Scientist: A tryptophan sits on a helix of our target, a bacterial DUF1320 family protein. What does a 73-residue minibinder need in order to fit around it?

The target: MMRYLTVDEVKSAIPEDVLARLTDDDPAHSITQKITDDSKIESAILWAEAYADSQLAKRYVAPLDLAAIGSDGARDLIKEATIQMTIYRLYARVEQEAVAKDKRELADRTLADLASGKIELPGAEERARARIRYRAAKPIFSSNTDEEQ

The starting binder: SFMEEFINYLLEQLEGGDVSDEALEQMKEYSKAPAEYSDKEEKEYLEKMVNSKDAKEFKKNVEELEKWFKAKN

This is the structural model for those sequences.
């Protein structure tokens, strides 16, 4: 189930002809015959939300309850990051992710700022483990859970 | 990478063993999206996760994906 975005919100962010080219896998359709496939948009949204939650869960109980967020600006940041990541995923479907690389980079920065607490989410439930993990992020004696080896 | 972060997210959600049916269905829904474009081996693990009957089976399948992913990388 999509938690942060709707298909209509994505359709409002991308021209219809672009969405048709990124989602219509029918090899019989020429570029002018392509038809937007909403199921591919839904899959891209799910990917983007899974990605966002994977980052947000470093600090918050995810998925977030957007209705509980006390700031329109903070709520809009989550939606915008997820839209940007959805667009990136749509281009990746056709091996053109380089076209949307800047969108992914912007979304990554937003999600990192939320996960670190640089941008606050008033009303979001913070994880008790995030506070404990943050204070003990590099234990000296064991490090095998945090190693990049 | 997305797969590393996604696996960590799933394992944290499954920690403690008290997973509601709604949370399980959400994690299975999220697992469908990576399968669409993953390589053949990743897709097979993700499909086992999507087709899991309960949270115990789902967790086992995530742990198998994790082991495979760590061995590959």

Colleague: All structures and outcomes here come from computational prediction, not measurement. That tryptophan is Trp47, which forms a largely nonpolar patch with target Leu46, Ala50 and Tyr51. The binder's first two helices cover it and reach the charged residues nearby.

Scientist: What happens with Q26N and A33I?

Colleague: The mutant is a far poorer predicted binder. Originally, binder Gln26 hydrogen-bonds to the backbone of target Met1, and binder Ala33 nestles against target Leu46 and Trp47. Asparagine may fall short, or isoleucine may crowd the patch, but there is no reliable pose to tell us.

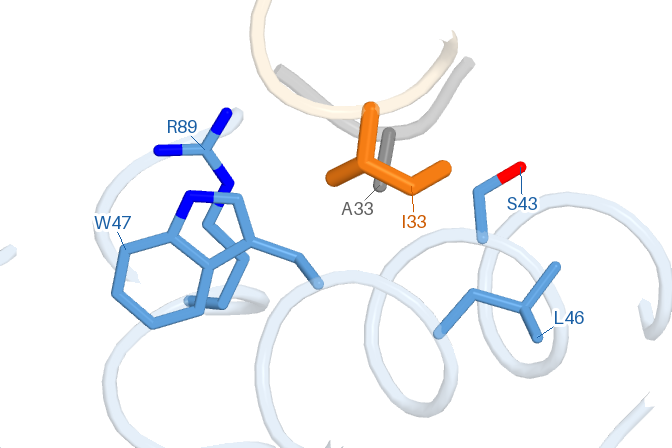
A33I is shown with the old side chain gray, the new one orange, and target Ser43, Leu46, Trp47 and Arg89 blue. Throughout, dashed lines are the polar contacts of just the one model drawn; the description keeps to bonds found in a majority of the models.

Scientist: And E12S, on the starting design?

Colleague: It is expected to help, and becomes the current lead. Binder Glu12 forms a salt bridge with target Arg127, whereas serine only grazes it. The bridge seems dispensable, though the contacts don't explain the gain.

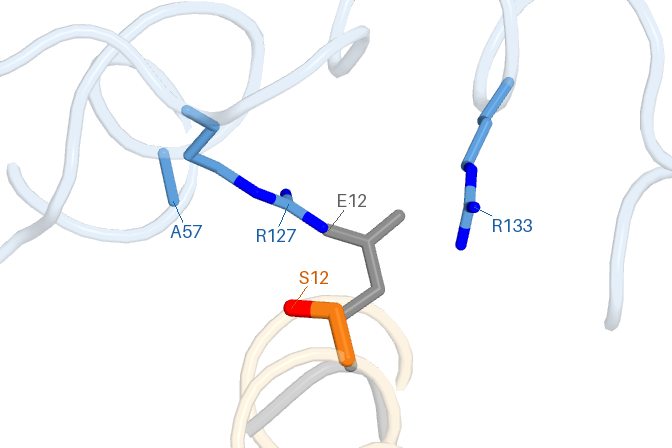
E12S appears with target Ala57, Arg127 and Arg133.

Scientist: What about F6D with Y37R?

Colleague: That pair is predicted to be very harmful. In the current lead, binder Phe6 rests on target Ala50, and binder Tyr37 on target Arg89. The mutant cannot be placed confidently. Burying aspartate could be costly, as could bringing two arginines together.

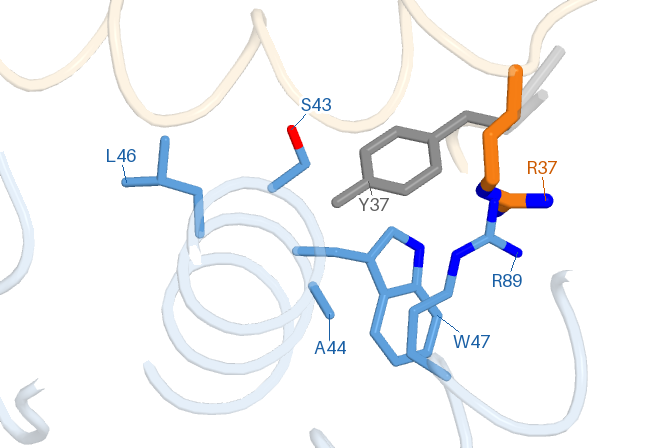
Y37R is overlaid on the earlier pose, near target Trp47 and Arg89.

Scientist: How do E5K and K70I fare?

Colleague: They come out far behind in the prediction. Binder Glu5 pairs with target Lys58, while binder Lys70, on the fourth helix, touches target Ile140. Lysine facing lysine suggests repulsion, but with two replacements and an uncertain pose, the cause stays open.

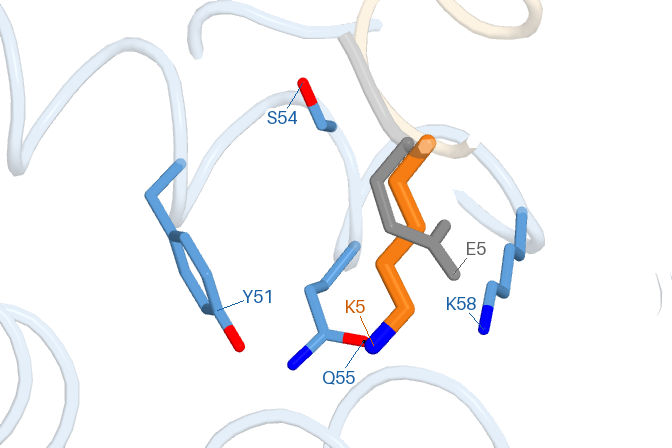
E5K is drawn with target Tyr51, Ser54, Gln55 and Lys58.

Scientist: And E5M with S12G?

Colleague: This mutant is predicted to bind more weakly. Binder Met5 trades the salt bridge for packing against target Tyr51, Gln55 and Lys58, and binder Gly12 has no lasting contact. The pose shifts, and hydrogen bonds to the backbone of target Met1 disappear. Glycine may loosen the first helix, though its effect isn't isolated.

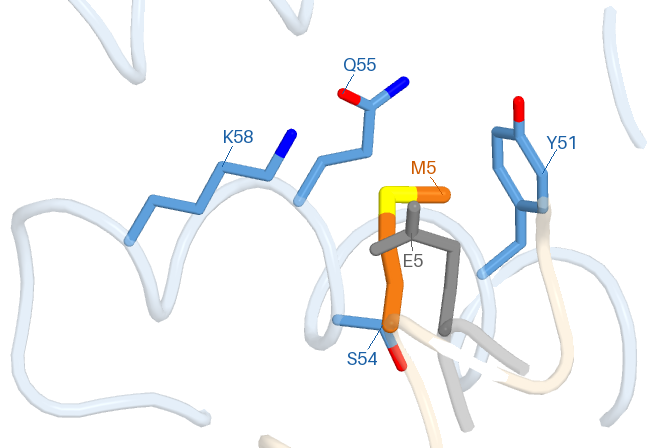
E5M appears beside target Tyr51, Ser54, Gln55 and Lys58.

Scientist: What do E29A and Y37F do?

Colleague: Together they are predicted to be harmless but no better, so the current lead stays. Binder Ala29 gives up glutamate's hydrogen bond to the backbone of target Met1. Binder Phe37 keeps tyrosine's contact with target Arg89 and adds Trp47. A loss and a gain may cancel.

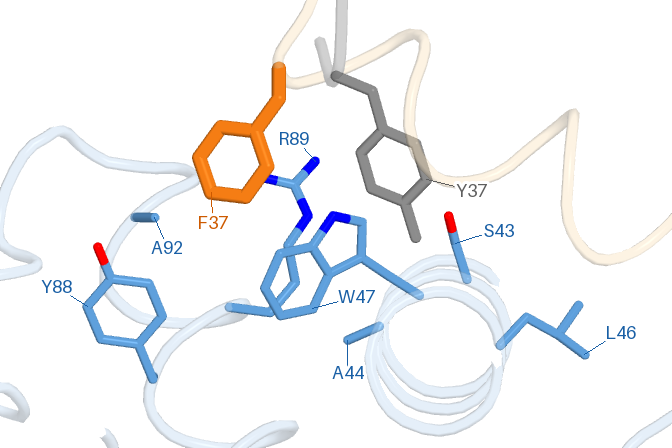
Y37F is shown among target residues including Trp47, Arg89 and Ala92.

Scientist: How about F2Y and Q13K?

Colleague: They come out ahead in the prediction, and both are kept. Binder Tyr2 still lies against target Trp47 and Tyr51, losing contact with Ala50 but hydrogen-bonding to the Trp47 backbone. Binder Lys13 retains glutamine's bond to the backbone of target Ala62, which binder Tyr9 now also reaches. These added bonds may contribute, though neither replacement can be credited alone.

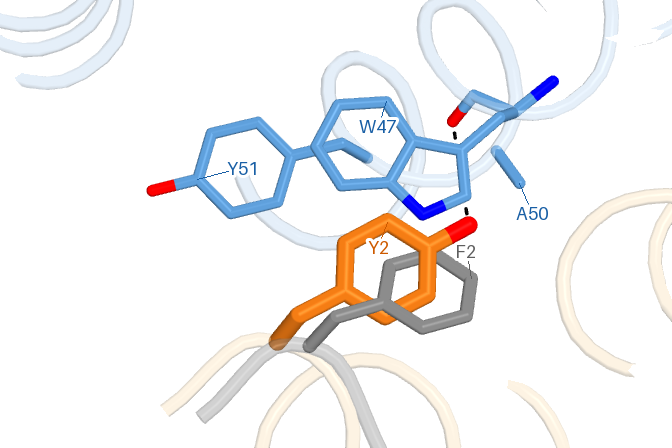
F2Y is drawn beside target Trp47, Ala50 and Tyr51.

Scientist: And P34V?

Colleague: It is predicted to be helpful, and joins the current lead. Like proline, valine only brushes target Trp47, and it also grazes Ala50. Binder Tyr37, however, gains packing against that tryptophan. Proline disrupts helical hydrogen bonding, so removing it may let the second helix settle better.

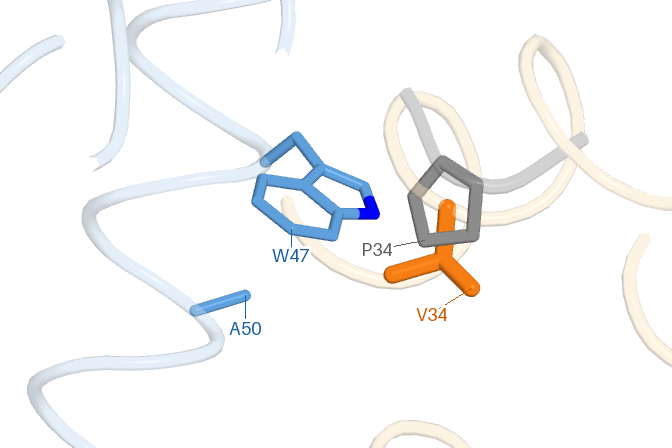
P34V appears with target Trp47 and Ala50.

Scientist: What comes of L11H with E36L?

Colleague: They are expected to hurt badly. Binder Leu11 has no stable target contact, so histidine might disturb the binder's own fold. Binder Glu36 hydrogen-bonds to target Ser43, which a leucine side chain cannot do. No dependable pose emerges to support either explanation.

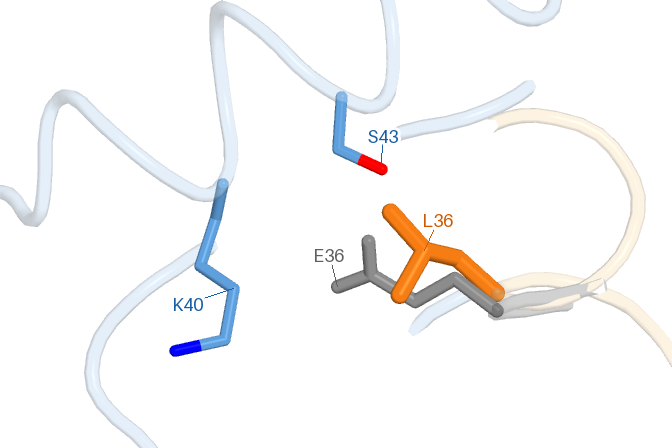
E36L is superimposed on the earlier pose, beside target Lys40 and Ser43.

Scientist: And Y2L with V34F?

Colleague: Predicted binding is much weaker. Binder Leu2 still meets target Trp47 and Tyr51, and adds Arg104, but tyrosine's hydrogen bonds to the tryptophan are gone. Binder Phe34 presses on target Trp47 and Ala50, which valine only skims. The lost bonds or the added bulk could be responsible.

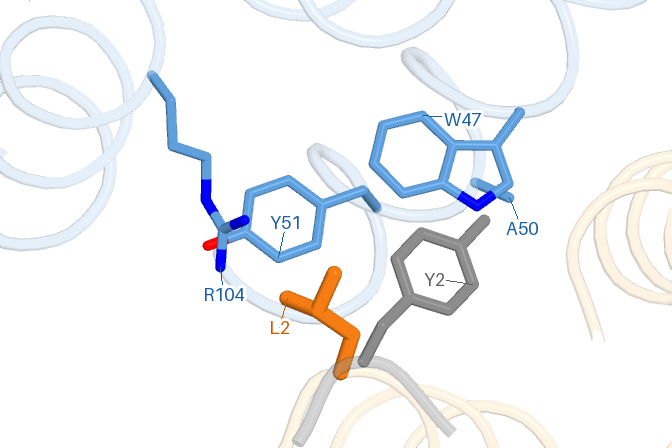
Y2L is shown with target Trp47, Ala50, Tyr51 and Arg104.

Scientist: What about E15D and Y30R?

Colleague: That mutant falls far behind in the prediction. Binder position 15 has no persistent target contact either way. Binder Tyr30 lies across target Glu49, Ala50 and Asp53, hydrogen-bonding to the aspartate. Arginine forms salt bridges with both acids but approaches target Arg3. Repulsion and loss of the ring may outweigh those bridges, and aspartate could also weaken the first helix.

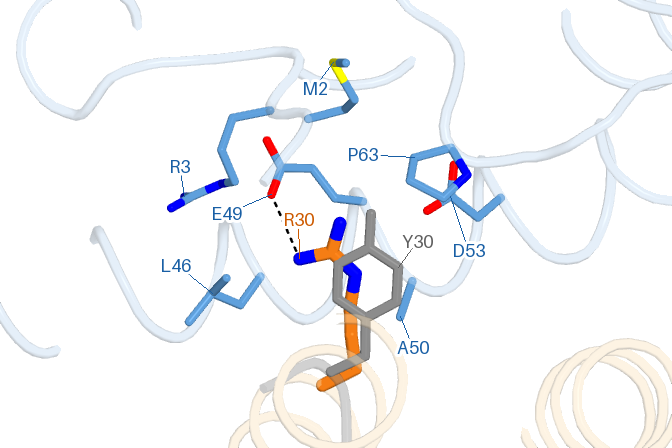
Y30R appears among target residues including Arg3, Glu49, Ala50 and Asp53.

Scientist: What if E5M and Y37F are combined?

Colleague: The result is a better predicted binder, and becomes the current lead. Binder Met5 again swaps the salt bridge for packing on target Tyr51, Gln55 and Lys58. Binder Phe37 loses the hydrogen bonds that tyrosine now makes to target Ser43 and the Ala44 backbone, and sits against Trp47, Arg89 and Ala92. Nonpolar packing plausibly suits both spots. Their earlier partners, S12G and E29A, may have masked a benefit, but the surrounding design has changed too.

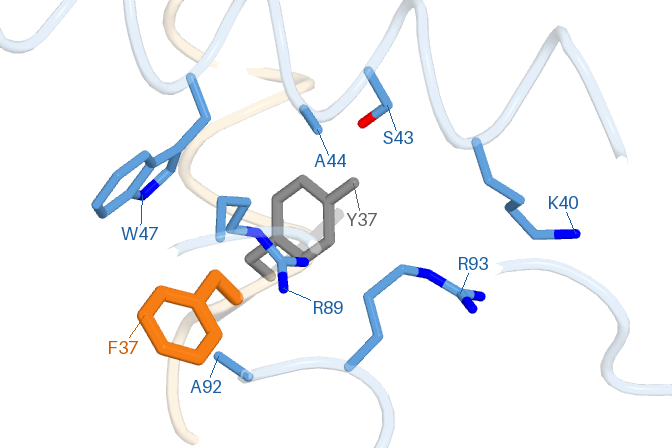
Y37F is drawn with target residues including Ser43, Ala44, Trp47, Arg89 and Ala92.

Scientist: How do E29Q and E36R compare with that?

Colleague: They are predicted to be harmful. Binder Gln29 turns a glancing contact into packing on target Met1 and Leu46, with a hydrogen bond to the Met1 backbone. Binder Arg36 loses glutamate's bond to target Ser43, and the pose moves. A positive charge may be unwelcome near target Arg89.

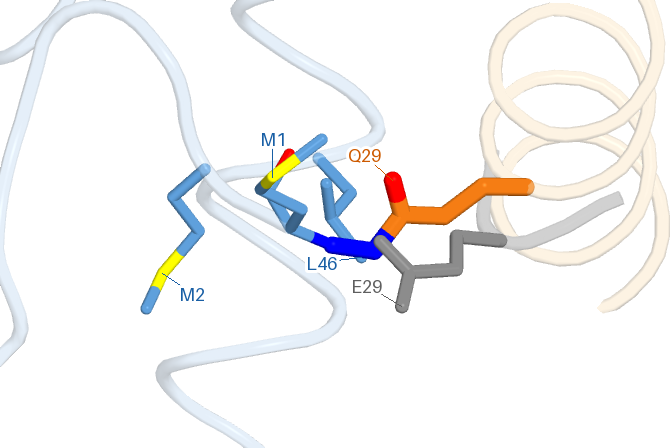
E29Q appears beside target Met1, Met2 and Leu46.

Scientist: And Y9L?

Colleague: It is expected to hurt. Binder Tyr9 spans target Asp53, Ser54, Ala57 and Ala62, hydrogen-bonding to the Ala62 backbone. Leucine reaches only the aspartate and serine, suggesting that tyrosine's length and hydroxyl matter.

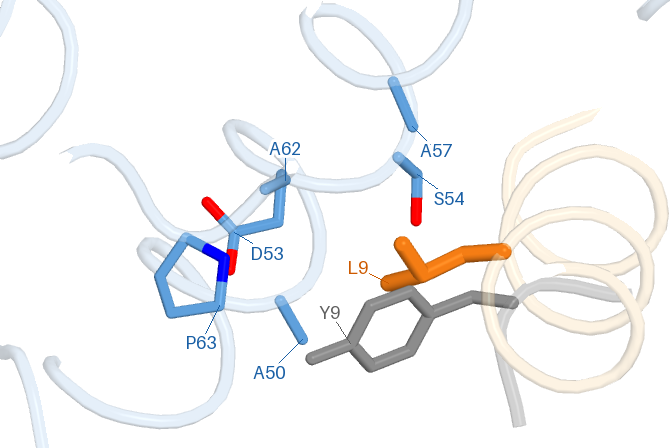
Y9L is shown with target residues including Asp53, Ser54, Ala57 and Ala62.

Scientist: What do Q26F and E36Q give?

Colleague: A much poorer predicted binder, with no trustworthy placement. In the current lead, binder Gln26 touches target Met1 and Pro63, where a rigid ring may not fit. Binder Gln36 could in principle still bond to target Ser43, but lacks glutamate's charge.

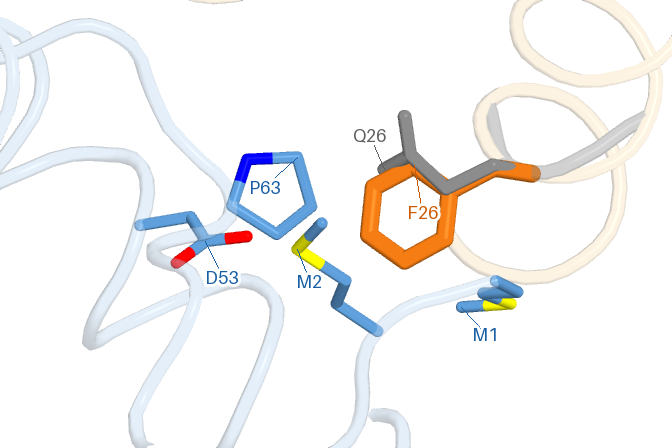
Q26F is laid onto the earlier pose, with target Met1, Met2, Asp53 and Pro63.

Scientist: And A33S with E36P?

Colleague: The mutant is predicted to bind far more weakly, and its pose is unresolved. Serine adds polarity where binder Ala33 meets target Leu46 and Trp47. Proline removes the side chain that bonds to target Ser43 and may distort the helix.

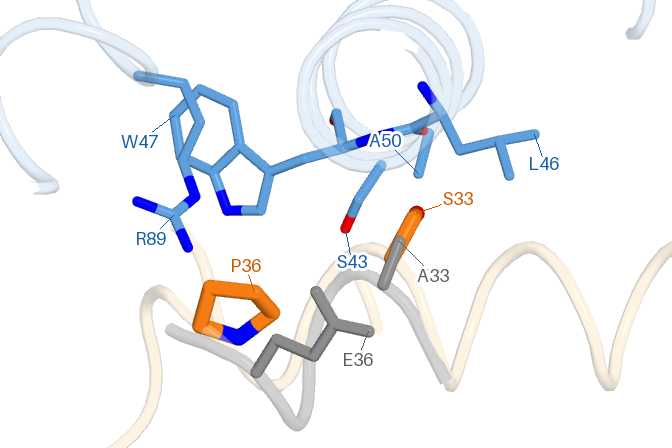
A33S and E36P are overlaid on the earlier pose, near target Ser43, Leu46 and Trp47.

Scientist: Which design comes out best overall?

Colleague: The one carrying F2Y, E5M, E12S, Q13K, P34V and Y37F. It is a far better predicted binder than the start, with a confidently modelled interface.

Its sequence: SYMEMFINYLLSKLEGGDVSDEALEQMKEYSKAVAEFSDKEEKEYLEKMVNSKDAKEFKKNVEELEKWFKAKN

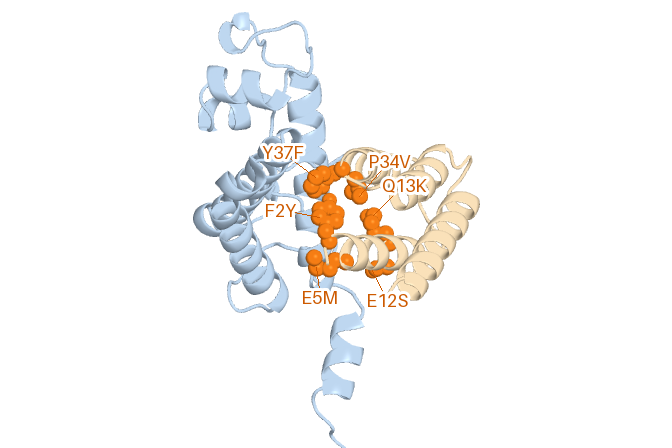
The final complex shows the target pale blue, the binder pale orange, and side chains that differ from the start as orange spheres.

Scientist: So what does this target want?

Colleague: The predictions favor nonpolar side chains around target Trp47, Ala50 and Tyr51: aromatic rings at binder positions 2, 6 and 37, methionine at 5 alongside phenylalanine at 37, a small alanine at 33, and valine over proline at 34. They also favor tyrosines that both pack and hydrogen-bond, with binder Tyr2, Tyr9 and Tyr30 reaching target Trp47, Ala62 and Asp53, respectively. At the binder's edges, serine beats glutamate at 12, while Glu36 seems worth keeping, although it is only ever replaced alongside another residue.

Paired replacements suggest avoiding positive charge at binder positions 5, 30, 36 and 37, an acid at 6, bulk at 33 or 34, and glycine or proline within the helices. In these predictions, a new salt bridge is no guarantee of tighter binding.